A valine on one helix of the target, an HD domain-containing protein, sits amid the side chains of a small helical binder, with acidic residues and an arginine for neighbours. The structures and binding effects that follow may be plausible, but all are computed, not measured.

Target sequence: MPSALDTPQGAAELAESLLPPLGNRWLHTQAVAARAREASAAVSEADRDLLVAAAWLHDIGYAPELRDTGFHPLDGARYLESLGAPARLVRLVAHHSGAVYEAEQRGLSAELAVYEREDSPVLDALIFADMTTGPAGQPFDFDTRIDEILVRYEPGSEVHNAISKARPYLGAAVQRVHARLG

Starting binder: SDSYYGDDGDGLTNDDLDFLIAIILAAKRLGVRTEAQARALVREYRERFERKYGPVNESLARHLEISIEVVLQ

This is the structural model for those sequences.
């Protein structure tokens, strides 16, 4: 039986089938998964596998095979849904790292809203893992991660605007994870 | 959100991105707080880059200006 997609092994296998040709995206994904595992104490024991699986899969929407809208949280979530993945995994991938703010910039809010956003330690930990990991897997603090995103995109662009608006929401999630880890 | 390295038409290579990241890390390490400090840092790093890779192109030059604003926030 193939491993379930909401387990670390099943998620890692799927990510490895899609992301290695993208280079640094694959390095980033591996580092985010490792970071999520390090942060596992911030979530209930029952949710730790789901957290790590979501980390492995959060960026699969960048894979050329999955491209539909060009908005990777949505493209990734739709693909996982088409495979019959558990609904919580689909929702976590759809909403990773403040996707709603970028959806607004892209005019895709209605499409993203099909997937409910959790208010949960699991989504907080996923945000934490992604937002403390650089584009090639570098360990960054949150402010460094935000700054490197901001310098890559021109002011007024969709991503620059989205990350600027999302910053308080993302920062609050990171701080909650720090508090939970003690 | 988006950890994409841009070599897809925005004019930034992986070396450009590593270079912009190095500027951000240096600004934090040195405690850069003024525009004069930020511009001096970027000028020094630009000179290092140009010795290794040749003149910065228009795209990277725009992102160097963006880095000045970002490190002062």
């Amino acid at each position: 039986m193939p491993s379930a997609l909401d387990t670390p092994q099943g998620a890692a296998e799927l990510a490895e089938s899609l992301l290695p040709p993208l280079g640094n995206r694959w390095l980033h994904t591996q580092a985010v998964a490792a970071r999520a595992r390090e942060a596992s104490a911030a979530v209930s024991e029952a949710d730790r596998d789901l957290l790590v699986a979501a980390a492995w899969l959060h960026d699969i929407g960048y894979a050329p095979e999955l491209r539909d809208t060009g908005f990777h949280p949505l493209d990734g979530a739709r693909y996982l849904e088409s495979l019959g993945a558990p609904a919580r995994l689909v929702r976590l991938v759809a909403h990773h790292s403040g996707a709603v703010y970028e959806a607004e910039q892209r005019g895709l809010s209605a499409e993203l809203a099909v997937y409910e956003r959790e208010d949960s330690p699991v989504l907080d930990a996923l945000i934490f893992a992604d937002m403390t990991t650089g584009p090639a897997g570098q360990p960054f603090d949150f402010d460094t991660r935000i700054d490197e995103i901001l310098v890559r995109y021109e002011p007024g662009s969709e991503v620059h605007n989205a990350i600027s608006k999302a910053r308080p929401y993302l920062g609050a999630a990171v701080q909650r994870v720090h508090a939970r880890l003690g | 959100s988006d950890s994409y390295y841009g070599d897809d038409g925005d004019g930034l290579t992986n070396d450009d991105l590593d270079f912009l990241i190095a500027i951000i890390l240096a600004a934090k390490r040195l405690g850069v707080r003024t525009e004069a400090q930020a511009r001096a840092l970027v000028r020094e790093y630009r000179e290092r880059f140009e010795r290794k890779y040749g003149p910065v192109n228009e795209s990277l030059a725009r992102h160097l200006e963006i880095s000045i604003e970002v490190v002062l926030q």

That valine is target V151. Binder L20 and I24 reach it from helix 1, and H63, I66 and V70 from helix 3. Each candidate makes one or more swaps in the working design, the best binder so far. Residues numbered above 100 always belong to the target.

## Candidate 1: D2E, N14T, K28R

Binder D2, in the opening loop, forms a salt bridge with target R25 and rests on target Y62. In helix 1, binder N14 grazes target N24, while binder K28 touches T144 and pairs with D147. Relative to the working design, these swaps weaken the predicted interaction.

R28 keeps the salt bridge and adds hydrogen bonds to T144 and the D143 backbone, but approaches the positive R167. E2 loses its salt bridge. Either the repulsion or the lost pairing could be responsible.

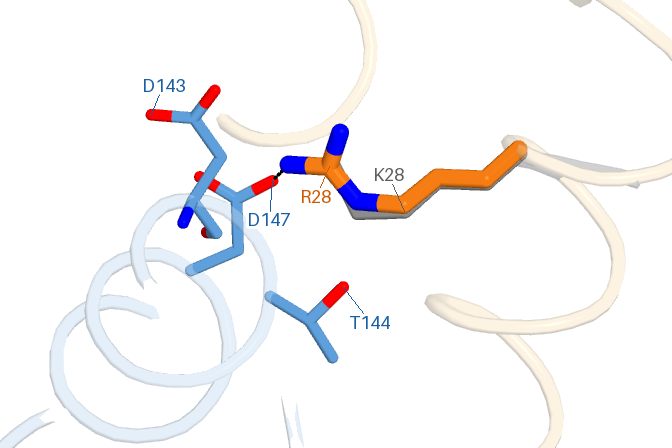
K28R beside target D143, T144 and D147, with the old side chain gray, the new one orange and target residues blue. Dashes in these pictures mark polar contacts in a single prediction; a bond that most other predictions lack is treated as absent in the text.

## Candidate 2: I21M

Binder I21, in helix 1, lies against target P135 and F140. Predicted affinity is compromised by I21M.

Methionine reaches the same pair, but binder L17 loses P135 and binder I24 loses E148. Branched, less flexible isoleucine may hold the surrounding packing together better.

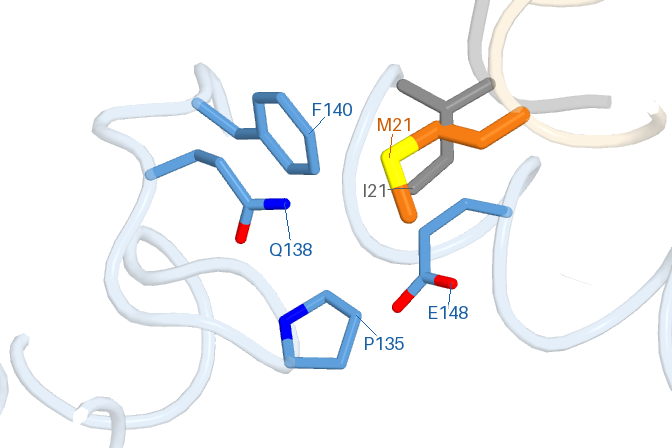
I21M with target P135, Q138, F140 and E148.

## Candidate 3: H63L

Binder H63 hydrogen-bonds to the backbone of target V151 and leans on R152 and Y153. Following H63L, the binder is expected to bind more weakly.

Leucine touches only V151. Its side chain cannot donate a hydrogen bond, which probably explains the loss.

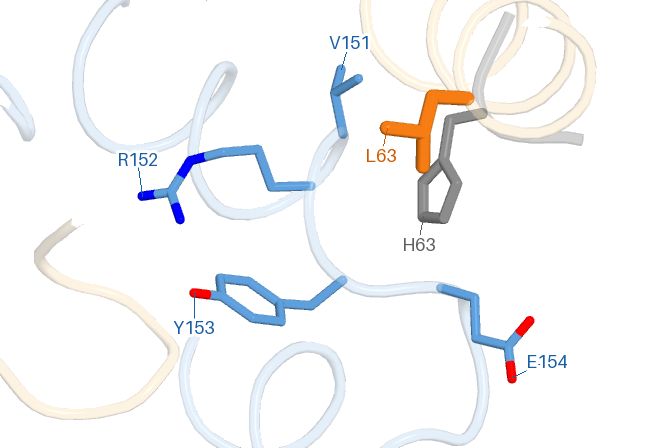
H63L with target V151, R152, Y153 and E154.

## Candidate 4: S1F, S3Q, L17E

In the binder's loop, S1 has no lasting contact and S3 only skims the target. Binder L17, in helix 1, meets P135 and R152. With these swaps, computed affinity stays about where it was, and they are not kept.

The binder shifts, and E17 forms a salt bridge with R152 but leaves P135, perhaps an even trade. Neither F1 nor Q3 settles on the target.

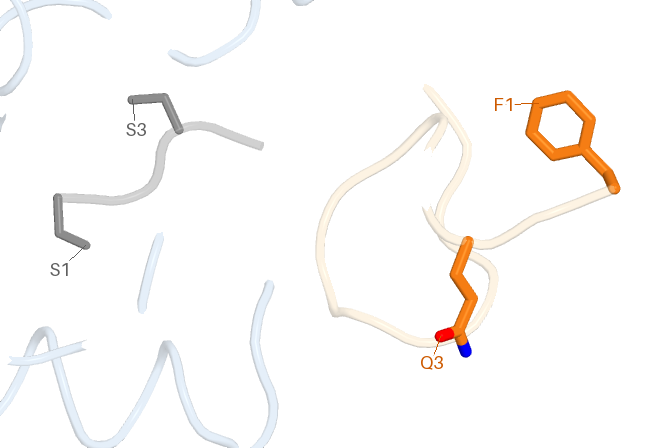
S3Q and S1F, with the old binder laid onto the new pose and no target residue close enough to draw.

## Candidate 5: Y5P, L20Y, S67D

Binder Y5, in the loop, brushes target R25 and R152. Binder L20 rests on V151, which S67 of helix 3 just reaches. Against the target, these swaps are predicted to make a far worse binder.

No reliable bound arrangement emerges. A bulky ring or a charge beside the nonpolar V151 could be at fault, as could proline's constraint on the loop.

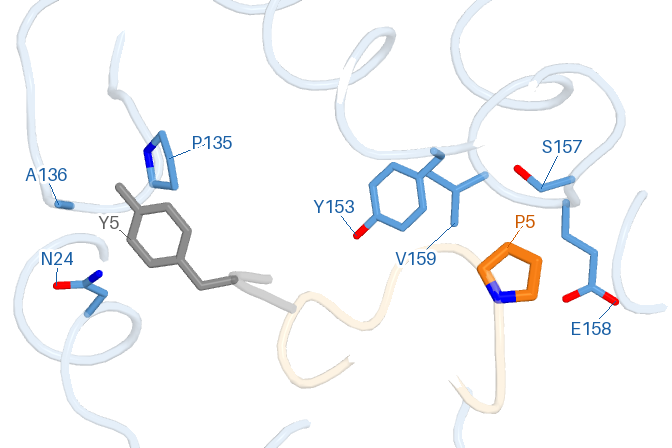
Y5P laid onto the earlier design's pose, with target residues including N24, P135 and Y153.

## Candidate 6: L12H

Binder L12, in the loop before helix 1, lightly touches target R152. Compared with the working design, L12H makes the modelled interaction weaker.

Histidine finds no lasting partner, the binder moves, and its L17 loses R152. Leucine may help position the loop, although its own faint contact explains little.

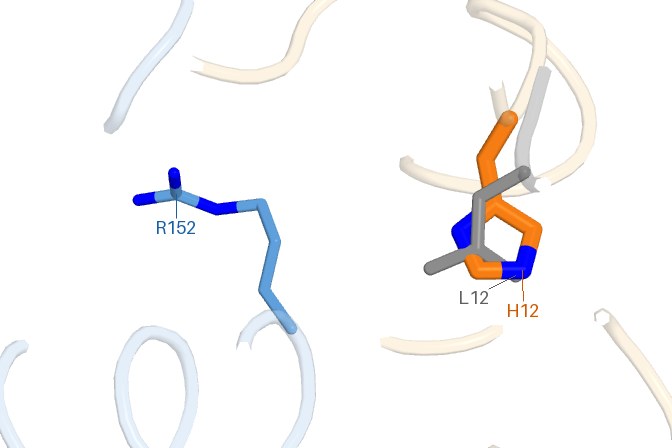
L12H with target R152.

## Candidate 7: V70P

Binder V70, late in helix 3, sits against target D147, L150 and V151. Predicted affinity is severely compromised by V70P.

Binder V71 takes over those contacts in a shifted pose, and the salt bridge from binder R62 to E154 breaks. Proline lacks the backbone hydrogen that helices rely on, so it probably distorts this turn.

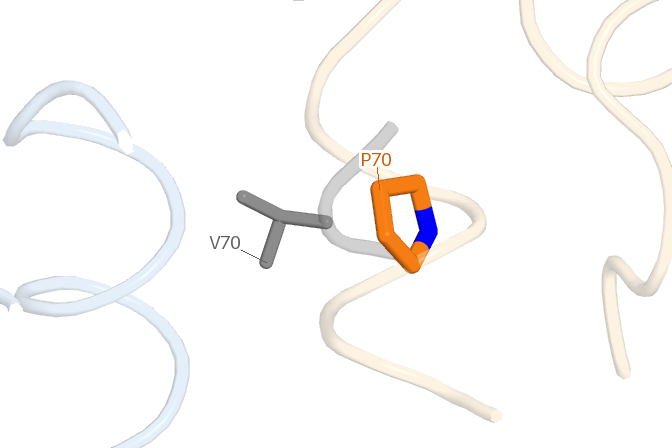
V70P, with the old binder laid onto the new pose and no target residue within drawing range.

## Candidate 8: D2E, N14A, L20N

Binder D2 pairs with target R25, binder N14 skims target N24, and binder L20 covers V151. Following these swaps, the binder is predicted to bind far more weakly.

E2 and A14 hold no steady contacts. N20 still meets V151, but the pose changes and the hydrogen bond from binder H63 moves to the R152 backbone. A polar amide probably suits V151 poorly, though the lost salt bridge may also matter.

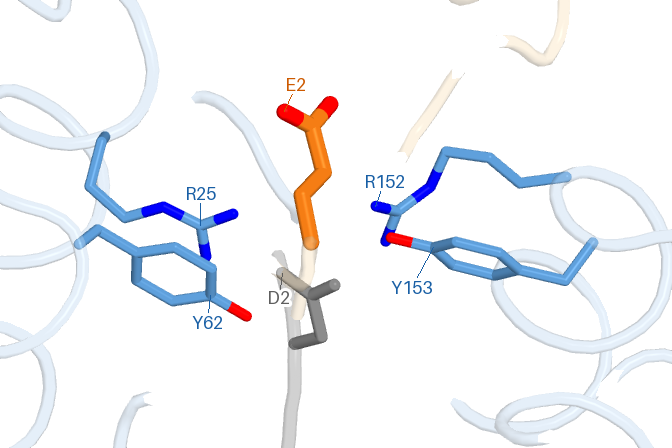
D2E with target R25, Y62, R152 and Y153, the old binder laid onto the new pose.

## Candidate 9: Y5V, L20M, K28E

Binder Y5 grazes target R25 and R152, binder L20 contacts V151, and binder K28 pairs with D147. With these swaps, computed affinity falls steeply.

The binder cannot be placed with confidence. Glutamate facing the acidic D147 is a natural suspect, but its effect cannot be separated from the others.

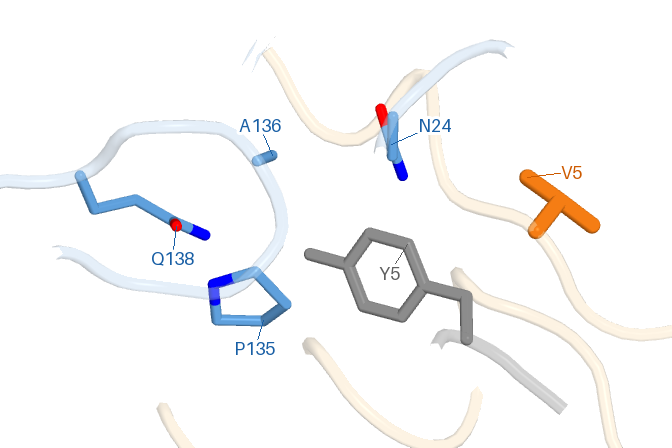
Y5V laid onto the earlier design's pose, with target N24, P135, A136 and Q138.

## Candidate 10: S67V

Binder S67, in helix 3, makes only glancing contact with target V151. S67V is predicted to make a better binder, and it joins the working design.

Valine packs against V151, probably giving it a more suitable nonpolar partner than serine does. The pose also adjusts: binder I21 gains E148, while binder H63 leaves Y153 and moves its hydrogen bond to the R152 backbone.

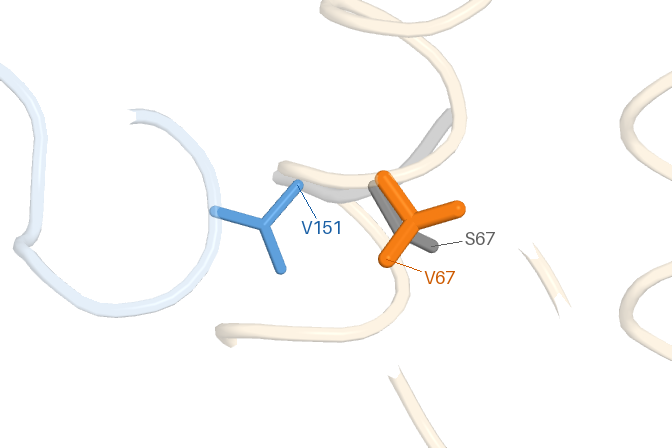
S67V with target V151.

## Candidate 11: L25F, V70F, Q73V

Binder L25, in helix 1, brushes T144. Binder V70 lies on D147, L150 and V151, and the terminal Q73 skims L150 and R167. Relative to the working design, these swaps make the predicted interaction far weaker.

There is no dependable pose to inspect. Either phenylalanine may be too large for its space.

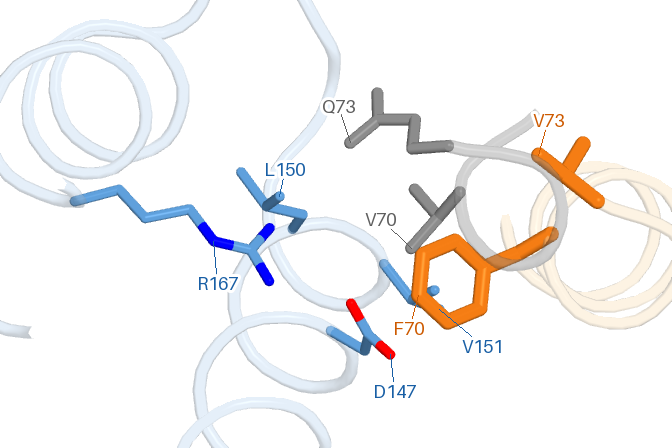
V70F and Q73V with target D147, L150, V151 and R167.

## Candidate 12: L17V, H63R, V71L

Binder L17 rests on R152. Binder H63 touches R152 and E154 and bonds to the R152 backbone, while V71, also in helix 3, has no lasting contact. Predicted affinity is improved, and all three swaps are carried forward.

R63 hydrogen-bonds to the backbones of V151 and R152 and forms a salt bridge with E154. V17 keeps R152, and L71 stays off the target. Elsewhere, binder D10 gains Y153 and binder L25 gains F140. Arginine's reach and charge offer the likeliest explanation, though no candidate isolates that swap.

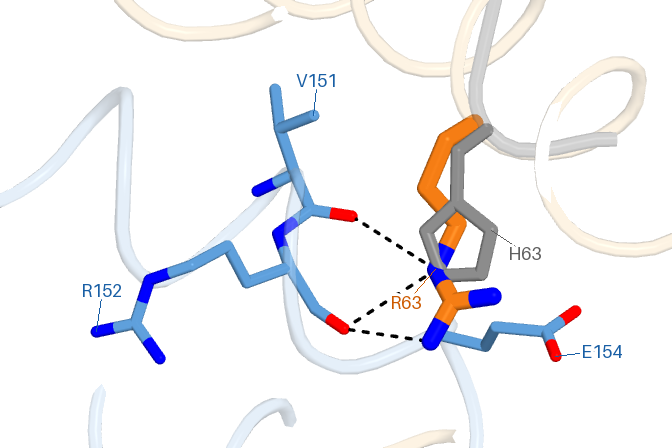
H63R with target V151, R152 and E154.

## Candidate 13: D2N

In the working design, binder D2 now only grazes target R25 and R152. Following D2N, the binder is expected to bind about as strongly as before, and D2 stays.

The pose shifts, with N2 just reaching target R25. With no salt bridge left to lose, removing the charge apparently costs little.

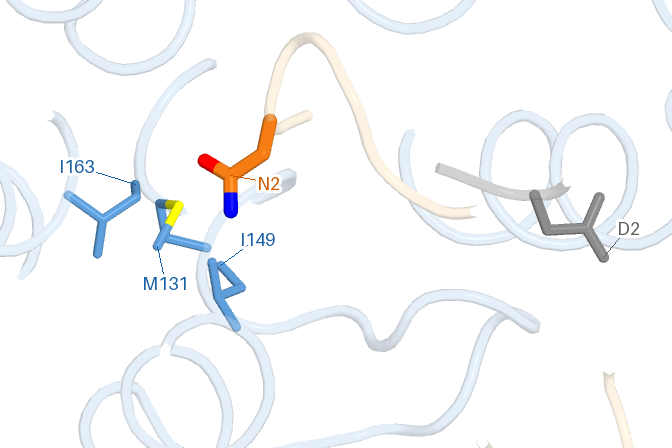
D2N with target M131, I149 and I163, the old binder laid onto the new pose.

## Candidate 14: I24K

Binder I24, in helix 1, nestles against target D147, E148 and V151. With I24K, modelled affinity falls sharply.

No trustworthy pose results. Although the nearby acids might seem to invite lysine, this position probably needs compact nonpolar packing and tolerates a buried charge badly.

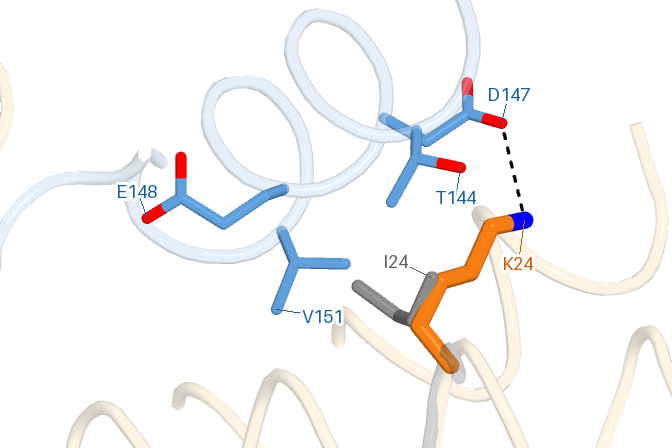
I24K with target T144, D147, E148 and V151.

## Candidate 15: L25A

Binder L25 now leans on target F140. Against the target, L25A is predicted to make a much worse binder.

Alanine loses that contact, and as the binder shifts, its I21 leaves P135 and its D10 leaves Y153. Leucine's length may help seat helix 1.

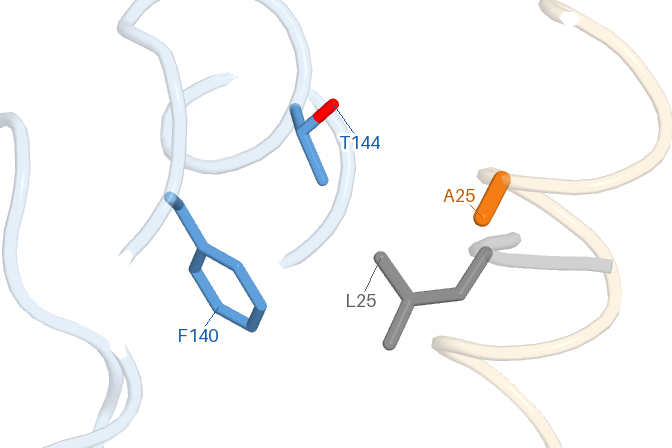
L25A with target F140 and T144.

## Candidate 16: D2S, S3A, L12E

In the binder's loop, D2 skims the target and L12 lies on R152. Binder S3 touches Y153 and makes backbone hydrogen bonds with target R25 and Y62. Relative to the working design, these swaps greatly weaken the computed interaction.

In the altered pose, S2 gains a backbone hydrogen bond with Y153, but A3 scarcely reaches the target and E12 comes away. Binder R63 also loses its bond to R152. A rearranged loop may be unsettling the neighbouring interface.

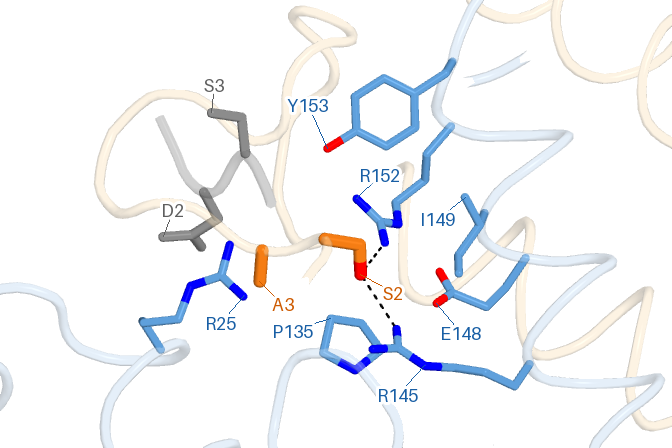
D2S and S3A with target residues including R25, R152 and Y153, the old binder laid onto the new pose.

## Candidate 17: F19L

Binder F19, in helix 1, makes no persistent target contact. Predicted affinity is essentially unaltered by F19L, which is not kept.

The pose moves and binder R63 gains packing against R152, but L19 also stays clear of the target, which probably explains the indifference.

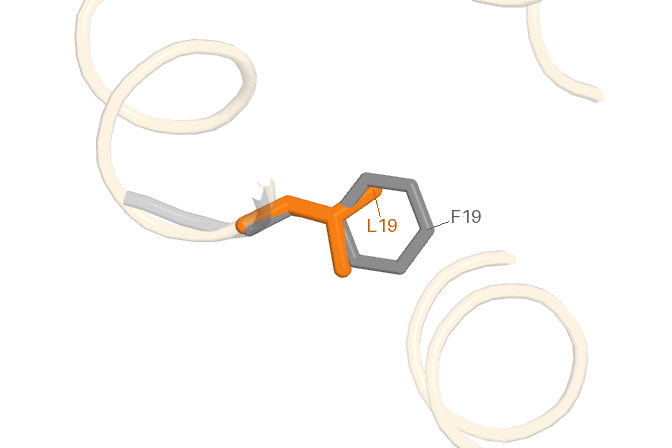
F19L, with no target residue near enough to draw.

## What the predictions favor

The best design carries L17V, H63R, S67V and V71L. It is predicted to bind better than the start, with a confidently modelled interface.

Final binder: SDSYYGDDGDGLTNDDVDFLIAIILAAKRLGVRTEAQARALVREYRERFERKYGPVNESLARRLEIVIEVLLQ

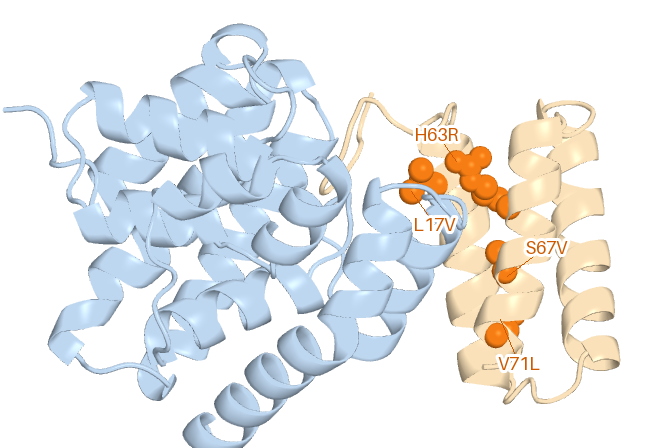
The final complex, with the target pale blue, the binder pale orange and side chains that differ from the start as orange spheres.

The predictions favor moderately sized nonpolar side chains around target V151, supplied by binder L20, I24, I66, V67 and V70. Of these, V67 is the one gain traced to a single swap. Nearby, binder I21 covers P135 and F140 and binder L25 joins it on F140, where they outperform methionine and alanine respectively.

Around this core, the favored binder offers positive charges to the target's acids: K28 to D147, and R62 and R63 to E154. Binder position 63 appears to want a side chain that donates hydrogen bonds to the target backbone. In the loop, the predictions favor keeping leucine at position 12, against R152.

They disfavor lysine at binder position 24, leucine at 63 and proline at 70. Combined swaps suggest, less firmly, avoiding polar residues at 20 and 67, an acid at 28, and large aromatic rings in the core.